# A nanobody against a GIY-YIG domain protein

The starting design is a nanobody that sits across helices and strands of its target, a GIY-YIG domain-containing protein from the PVC group. Its framework and CDR2 cover a helix, while CDR3 runs along a strand.

Target: MYFVYILYCPETGLSYVGHTSHLILRYYEHRDGMSRWTRRMRSPFLVYWEHFESRSEAMRREKYFKHGCGFRVRGEIIQRFTVEWM

Starting design: QVQLQESGGGLVQAGDSLRLSCAASGRTSSNDIMGWFRQAPGKEREFVAASLVINEYADSVKGRFTISRNNAKNTVYLQMNSLKPEDTAVYYCVAYLFEKDPSGAYTLLGEYWGQGTQVTVSS

Predicted structure:
């Protein structure tokens, strides 16, 4: 079981896309600043996740969110969160 | 809004067991992720366990703690066996509410925390 997830930090406007086999554990590793990339994110929210049976499916989905149309969809997810949360 | 109420904490001796419960009320669903965090005096809050598609555990509690969930009662449980003095902490229940869309993806609707229950393990 593999997960694709999106983190968003409203204070900085930064977001992050990743994949993992342990969703909540990985999310809190990010919140604790244990990831070099997300260390600048202060209090990120887990705004989105999906699960897949294979890692290759999760990796393809992660890549989708990083470029092109997927990057636009990521922005829409974040915008929806900010409207509903704020 | 979701309200979380923890129970089952107390003072026990090393080697004992305790079972924590967390009942959720208000706007809940089977799509929620529920879990447990803990905070010892002078330390940062740390992850303990979460109930989702596959249950997740911190390395420090694997094999000793078991998370379980009764969806009909909107209640999550933490069975804590072989307790150690280092398990002494305030244990917090958390619930993450998600909306599941038709594609099977989950988007966050809310994050809610309980007020905590004290667990003290004496040597």
């Amino acid at each position: 079981m593999y997960f694709v997830y999106i983190l968003y930090c409203p204070e900085t406007g930064l977001s992050y896309v990743g994949h993992t086999s342990h969703l909540i554990l990985r999310y809190y590793e990010h919140r604790d600043g244990m990831s070099r990339w997300t260390r600048r994110m202060r209090s990120p929210f887990l705004v989105y996740w999906e699960h897949f049976e294979s890692r290759s499916e999760a990796m393809r989905r992660e890549k989708y969110f990083k470029h092109g149309c997927g990057f636009r969809v990521r922005g829409e997810i974040i915008q929806r969160f900010t409207v509903e949360w704020m | 809004q979701v309200q979380l109420q923890e129970s089952g904490g107390g003072l026990v001796q090393a080697g004992d067991s305790l079972r924590l419960s967390c009942a959720a009320s208000g706007r809940t669903s089977s799509n929620d992720i529920m879990g447990w965090f803990r905070q010892a005096p002078g330390k940062e809050r740390e992850f303990v366990a979460a109930s989702l598609v596959i249950n997740e555990y911190a390395d420090s509690v694997k094999g000793r703690f078991t998370i379980s969930r009764n969806n009909a009662k909107n209640t999550v449980y933490l069975q804590m066996n072989s307790l150690k003095p280092e398990d002494t902490a305030v244990y917090y229940c958390v619930a993450y509410l998600f909306e599941k869309d038709p594609s099977g993806a989950y988007t966050l609707l809310g994050e809610y925390w309980g007020q905590g229950t004290q667990v003290t393990v004496s040597s």

All structures and binding effects here are computed, not measured. Numbering is sequential along each chain. Each step makes replacements in the binder and is compared with the baseline, the best design so far, which changes only when replacements are carried forward.

## CDR1 and the strand contacts

Step 1. Binder Ile33 rests against target Ile24 and Trp49. Does I33N do anything to binding?

Prediction: Yes, it weakens it. No reliable pose emerges, but a polar amide probably suits these hydrophobic neighbours poorly.

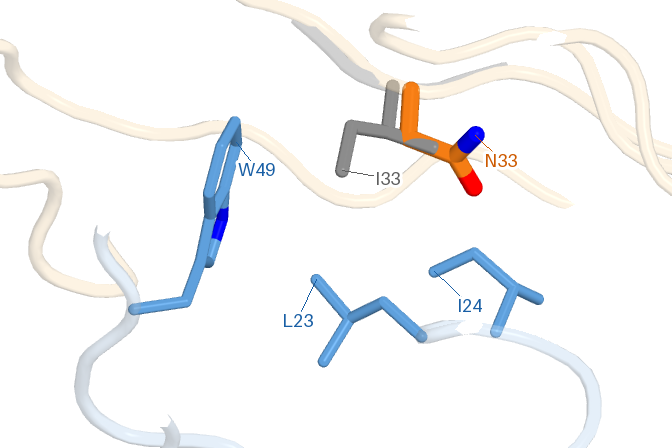
I33N, with the old side chain gray, the new one orange, and target Leu23, Ile24 and Trp49 blue. In every panel, a dashed line is a polar contact in that particular model; a bond that most other predictions lack is treated as absent in the text.

Step 2. Binder Tyr96 touches target Tyr27, and binder Glu111 pairs with target Arg31. Binder Leu108 nestles among target Phe45, Leu46, Val47 and Trp85, sharing a backbone hydrogen bond with Val47. Do Y96R, L108G and E111K favour or disfavour binding?

Prediction: They strongly disfavour it. The pose becomes uncertain; lost packing and charge repulsion could both contribute.

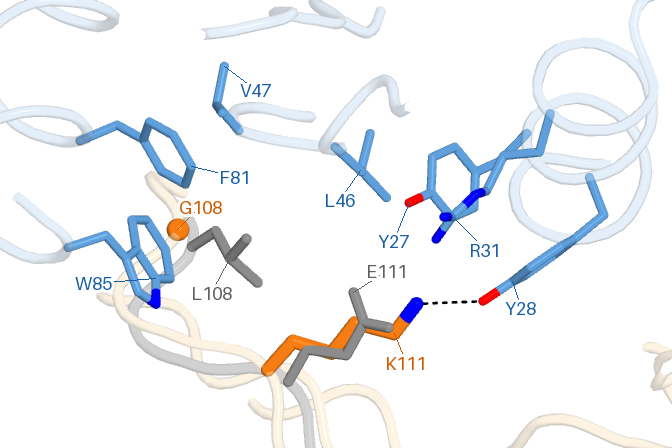
L108G and E111K with target Arg31, Val47 and Trp85.

Step 3. Binder Tyr106 lies against target Trp49, their backbones hydrogen-bonded. Before Y106I goes on an order sheet, does it hurt binding?

Prediction: Yes, binding suffers. Isoleucine still touches Trp49, but the backbone bond disappears and contacts shift elsewhere, which may explain the cost.

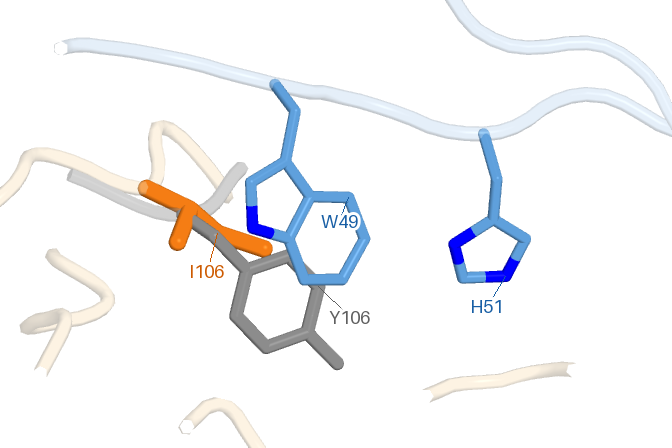
Y106I with target Trp49 and His51.

Step 4. Binder Val53 contacts target Met1 and Trp49, binder Ala105 meets target Tyr48 and Glu50, and binder Thr107 only grazes the surface. Do V53M, A105V and T107Y make a better or worse binder?

Prediction: A worse binder. Methionine adds target Phe3 and His51, valine keeps alanine's partners, and tyrosine reaches target Arg80. However, binder Leu52 leaves target Leu23 and Ile24, suggesting that the added bulk displaces existing packing.

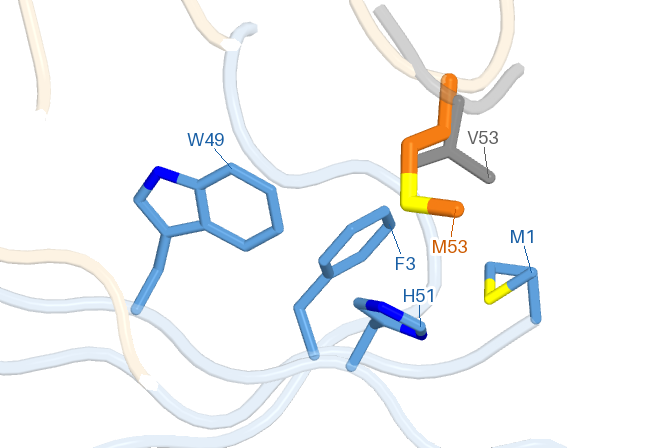
V53M with target Met1, Phe3, Trp49 and His51.

Step 5. Binder Ala105 sits against target Tyr48 and Glu50. With A105I, is binding increased, decreased or unchanged?

Prediction: Decreased. Isoleucine touches target Tyr48 and Ile77, but binder Tyr106 loses its backbone bond. A larger side chain may push the loop off the strand.

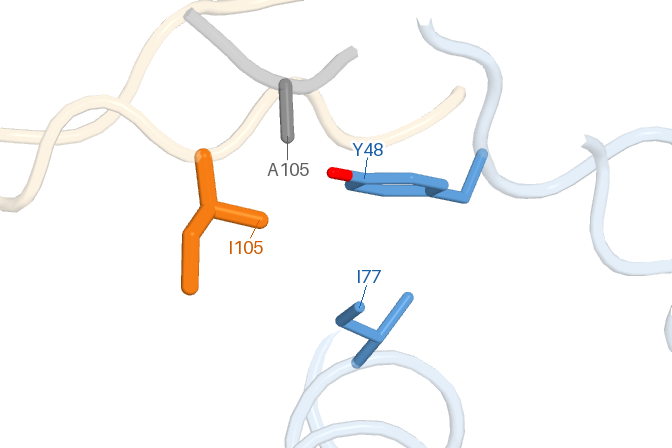
A105I with target Tyr48 and Ile77, the old binder overlaid on the new pose.

## The hydrophobic patches under the CDRs

Step 6. Binder Leu52 covers target Phe3, Leu23 and Ile24; binder Ala105 meets target Tyr48 and Glu50, with binder Thr107 scarcely engaged. How does binding shift with L52W, A105N and T107W?

Prediction: Sharply downward. There is no dependable pose, so crowding by the larger side chains is only a possibility.

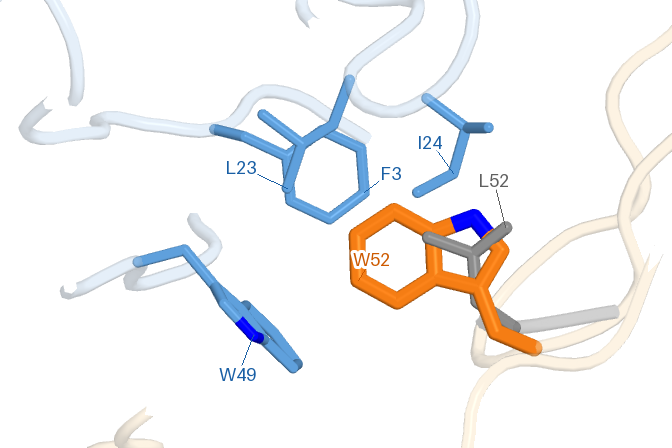
L52W with target Phe3, Leu23, Ile24 and Trp49.

Step 7. Binder Tyr96, Glu99 and Tyr106 engage target Tyr27, Arg80 and Trp49, respectively. Do Y96L, E99K and Y106G affect binding at all?

Prediction: Not really, and the baseline stays. Leucine keeps Tyr27, lysine pairs with target Glu84, and glycine gives up Trp49. Gains elsewhere, including a salt bridge from binder Arg45 to target Asp32, may offset that loss.

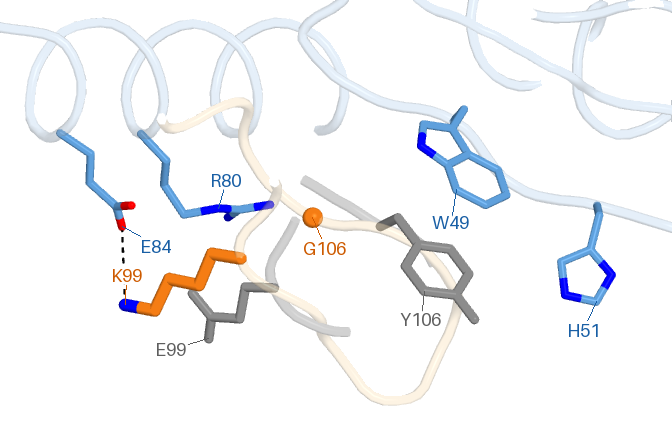
Y106G and E99K with target Trp49, Arg80 and Glu84.

Step 8. Binder Ile33 touches target Ile24 and Trp49, binder Ala105 meets target Tyr48 and Glu50, and binder Leu108 fills the patch around target Val47. Do I33F, A105K and L108V favour or disfavour binding?

Prediction: They heavily disfavour it. No clear pose remains, perhaps because three packing sites change shape at once.

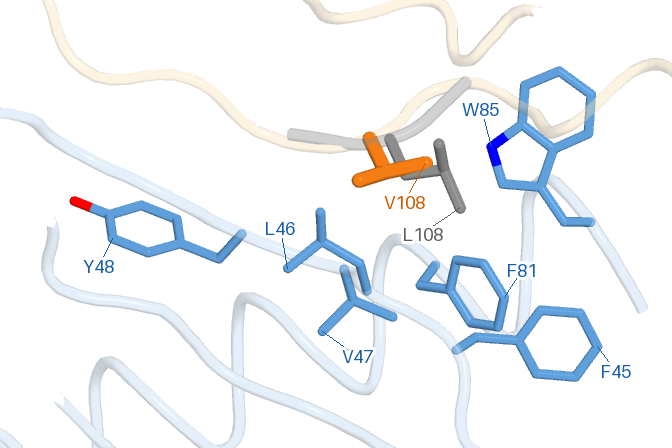
L108V with target Phe45, Leu46, Val47 and Trp85.

Step 9. Binder Ile33 spans target Ile24 and Trp49. Would I33W hurt binding?

Prediction: Yes, binding suffers. Tryptophan reaches target Ile24, Tyr27 and Tyr28, but binder Leu52 trades its original partners for target Trp49. Together with I33N, this suggests that the site prefers a medium-sized hydrophobic residue.

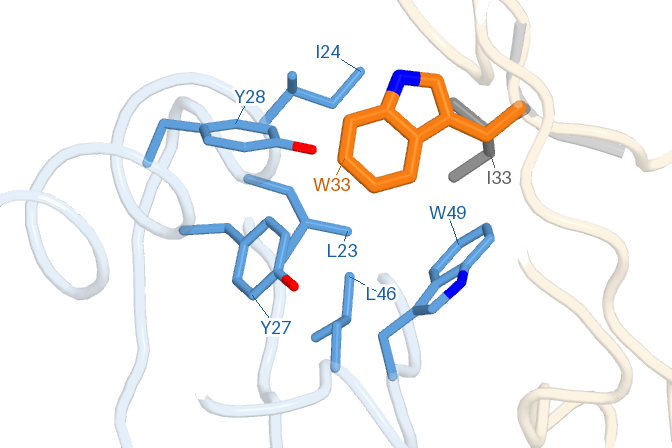
I33W with target Ile24, Tyr27, Tyr28 and Trp49.

## The target's helices

Step 10. Binder Asn31 has no lasting contact, binder Thr107 skims target Val47, Tyr48, Ile77 and Arg80, and binder Glu111 pairs with target Arg31. Do N31D, T107Y and E111V make a better or worse binder?

Prediction: A better binder, and all three are carried forward. Tyrosine settles against target Tyr48, Ile77 and Arg80, valine meets target Trp85, and aspartate brushes target Trp49. Added packing plausibly outweighs the lost salt bridge, though no single replacement can be credited.

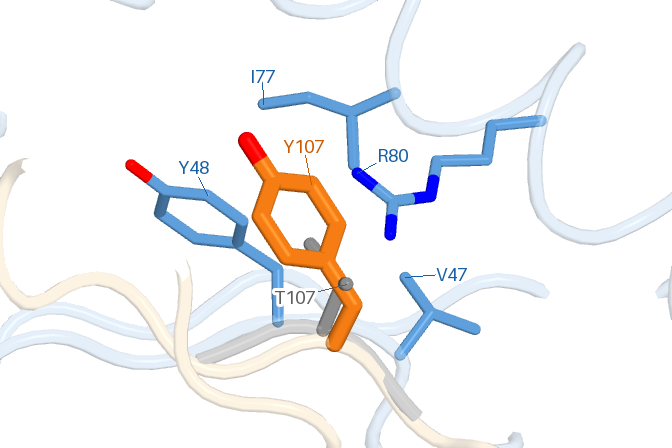
T107Y with target Val47, Tyr48, Ile77 and Arg80.

Step 11. Binder Glu56 hydrogen-bonds to the backbone of target Ile24 and Leu25, while binder Phe98 and Tyr106 both lean on target Trp49. With E56L, F98K and Y106Q, is binding increased, decreased or unchanged?

Prediction: Greatly decreased. The pose is unresolved. Leucine's side chain cannot accept hydrogen bonds and lysine brings charge to a hydrophobic patch; either could matter.

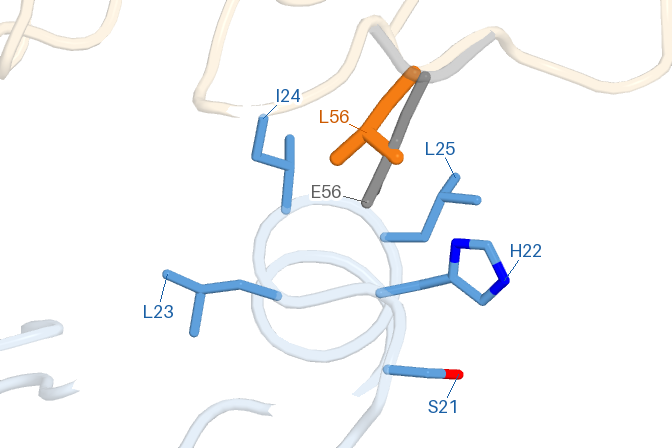
E56L with target His22, Leu23, Ile24 and Leu25, the variant overlaid on the earlier pose.

Step 12. Binder Ser51 grazes target Ile24, binder Glu99 pairs with target Arg80, and binder Val111 touches target Trp85. How does binding shift, if at all, with S51I, E99D and V111I?

Prediction: It doesn't shift appreciably, so the baseline stays. Binder Ile51 finds no steady partner, aspartate keeps the salt bridge, and binder Ile111 adds target Phe45. The essential chemistry seems preserved.

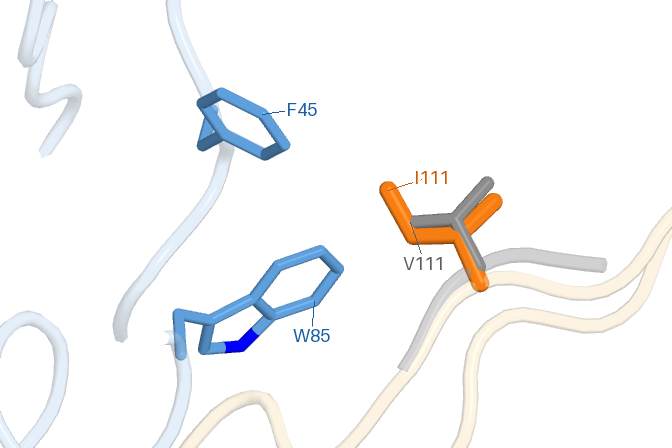
V111I with target Phe45 and Trp85.

Step 13. Binder Ala50 abuts target Ile24, binder Glu99 pairs with target Arg80, and binder Gly110 skims target Trp85. Do A50S, E99L and G110L do anything to binding?

Prediction: Yes, they weaken it greatly. With no trustworthy pose, possible causes include polarity beside Ile24, the missing charge and bulk in place of glycine.

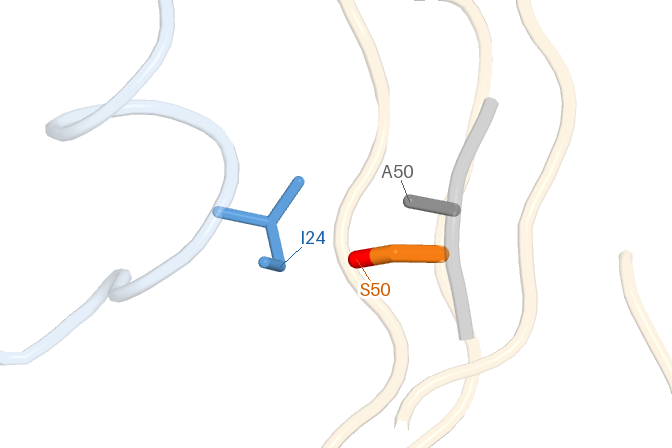
A50S with target Ile24.

## The aromatic surface and neighbouring backbone

Step 14. Binder Tyr96 touches target Tyr27, binder Phe98 covers target Leu46 and Trp49, and binder Tyr107 meets target Tyr48, Ile77 and Arg80. Do Y96F, F98V and Y107T favour or disfavour binding?

Prediction: They disfavour it. Phenylalanine keeps Tyr27, valine holds only Trp49, and threonine hardly reaches the target. Reduced packing may be responsible.

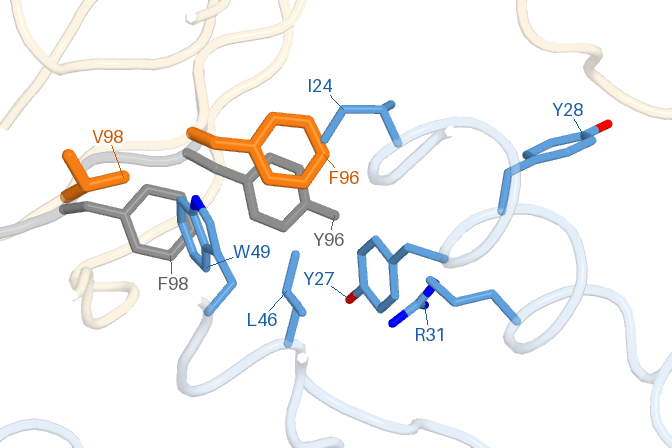
Y96F and F98V with target Tyr27, Tyr28, Leu46 and Trp49.

Step 15. Binder Ile54 brushes the region around target His22, binder Tyr106 bonds to target Trp49, and binder Tyr107 spans target Tyr48, Ile77 and Arg80. Before I54G, Y106N and Y107T are ordered, do they hurt binding?

Prediction: Yes, binding suffers. Asparagine keeps the backbone bond and adds another hydrogen bond to Trp49, while glycine and threonine offer little contact. Y107T recurs from the previous step, which hints at the ring's value without isolating it.

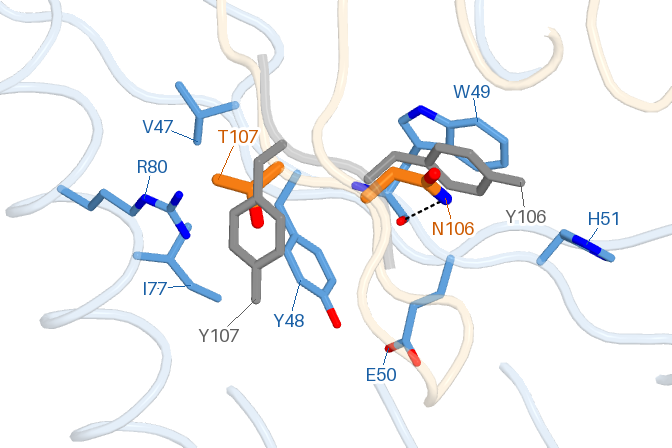
Y106N and Y107T with target Tyr48, Trp49, Ile77 and Arg80.

Step 16. Binder Ala105, Tyr106 and Leu108 line the target strand from Leu46 to Glu50, with the leucine also reaching target Phe45, Phe81 and Trp85. Do A105V, Y106L and L108V make a better or worse binder?

Prediction: A much worse binder. No convincing pose forms; the altered shapes may disrupt backbone pairing.

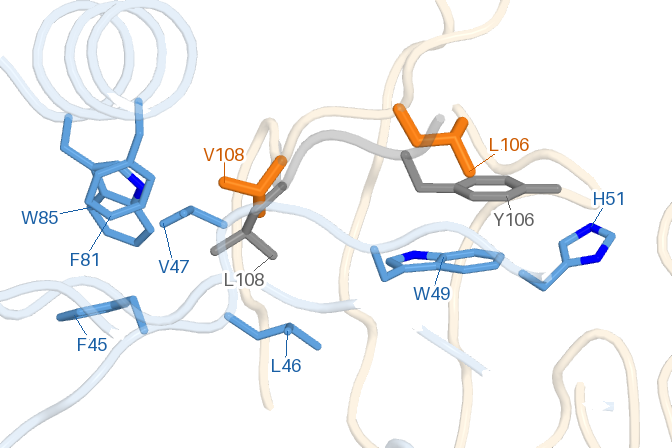
L108V and Y106L with target Val47, Trp49 and Trp85.

Step 17. Binder Phe98 covers target Leu46 and Trp49. With F98V alone, is binding increased, decreased or unchanged?

Prediction: Increased, and F98V is carried forward. Valine keeps Trp49, binder Ile33 regains it, and binder Val53 and Ile54 pick up target His51 and Met1, respectively. The smaller side chain may let neighbouring loops settle, so the loss in step 14 likely involves the accompanying replacements.

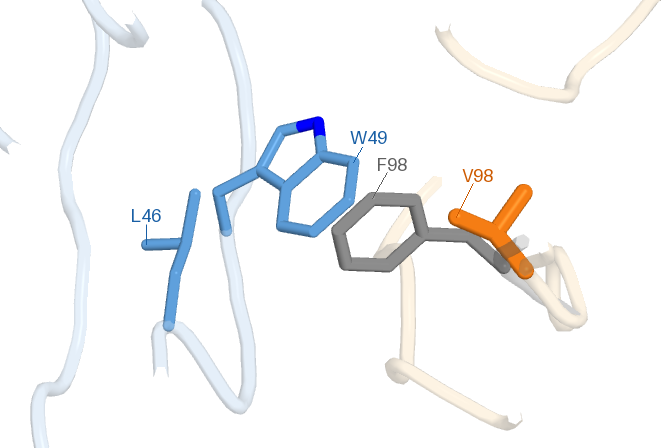
F98V with target Leu46 and Trp49.

Step 18. Binder Tyr96 now touches and hydrogen-bonds to target Tyr28, while binder Leu97 and Ser103 lack steady partners. How does binding shift with Y96F, L97V and S103N?

Prediction: Upward, and all three are carried forward. Phenylalanine contacts both target Tyr27 and Tyr28, suggesting that the hydroxyl is dispensable. The other two remain unengaged but could influence loop shape.

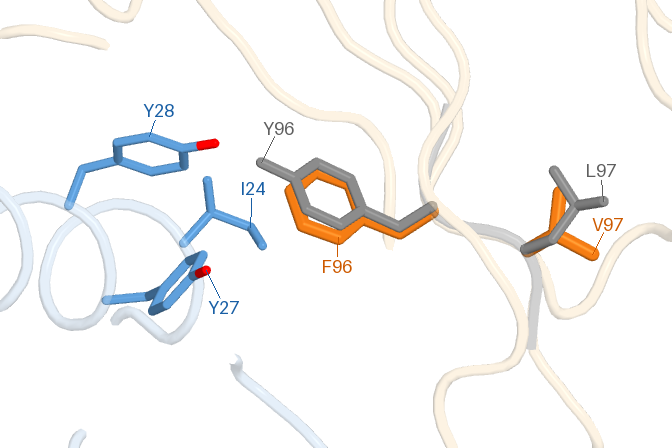
Y96F and L97V with target Ile24, Tyr27 and Tyr28.

Step 19. Binder Glu56 lies against target His22 and hydrogen-bonds to the backbone of target Leu23, Ile24 and Leu25. Does E56H do anything to binding?

Prediction: Yes, it weakens it greatly. Histidine retains only the His22 contact. Glutamate's carboxylate probably caps the exposed backbone amides at the start of the helix, a role histidine fills poorly.

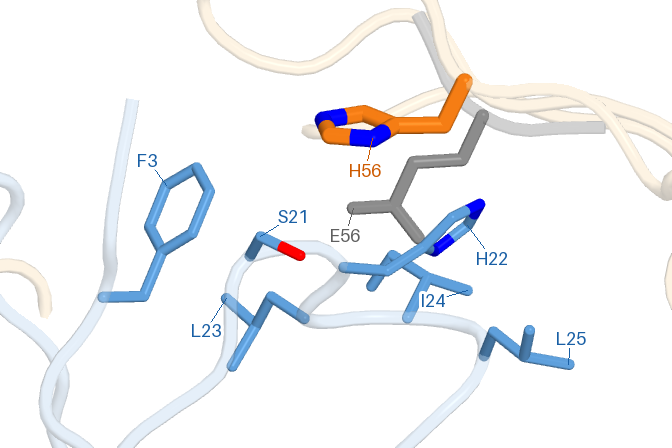
E56H with target His22, Leu23, Ile24 and Leu25.

## The whole interface

The best design comes from step 18 and carries N31D, Y96F, L97V, F98V, S103N, T107Y and E111V. It is predicted to bind far better than the start, with a confidently modelled interface.

Final design: QVQLQESGGGLVQAGDSLRLSCAASGRTSSDDIMGWFRQAPGKEREFVAASLVINEYADSVKGRFTISRNNAKNTVYLQMNSLKPEDTAVYYCVAFVVEKDPNGAYYLLGVYWGQGTQVTVSS

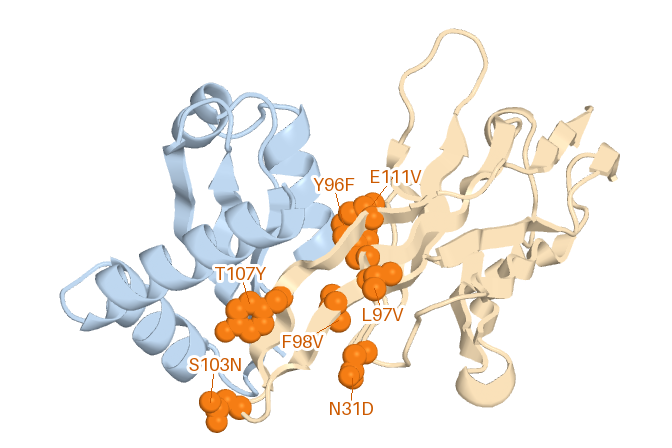
The final complex, with the target pale blue, the binder pale orange and the changed side chains as orange spheres.

At the helix beginning with target Leu23, the predictions favour binder Glu56 as a hydrogen-bond acceptor, surrounded by hydrophobic packing from binder Ile33, Phe47, Ala50 and Leu52. An aromatic ring at binder position 96 suits target Tyr27 and Tyr28, while compact valine at binder position 98 suits target Trp49.

Along the strand, they favour small alanine at binder position 105, backbone pairing through 106 and 108, and leucine at 108. Binder Tyr107 appears useful for reaching target Tyr48, Ile77 and Arg80, although it is only tested in combination. Binder positions 99 and 111 seem more tolerant.

The predictions argue against removing the carboxylate at binder position 56, placing a polar or very large residue at 33, or enlarging 105. Extra bulk is expected to help only where it leaves neighbouring packing and backbone bonds largely intact.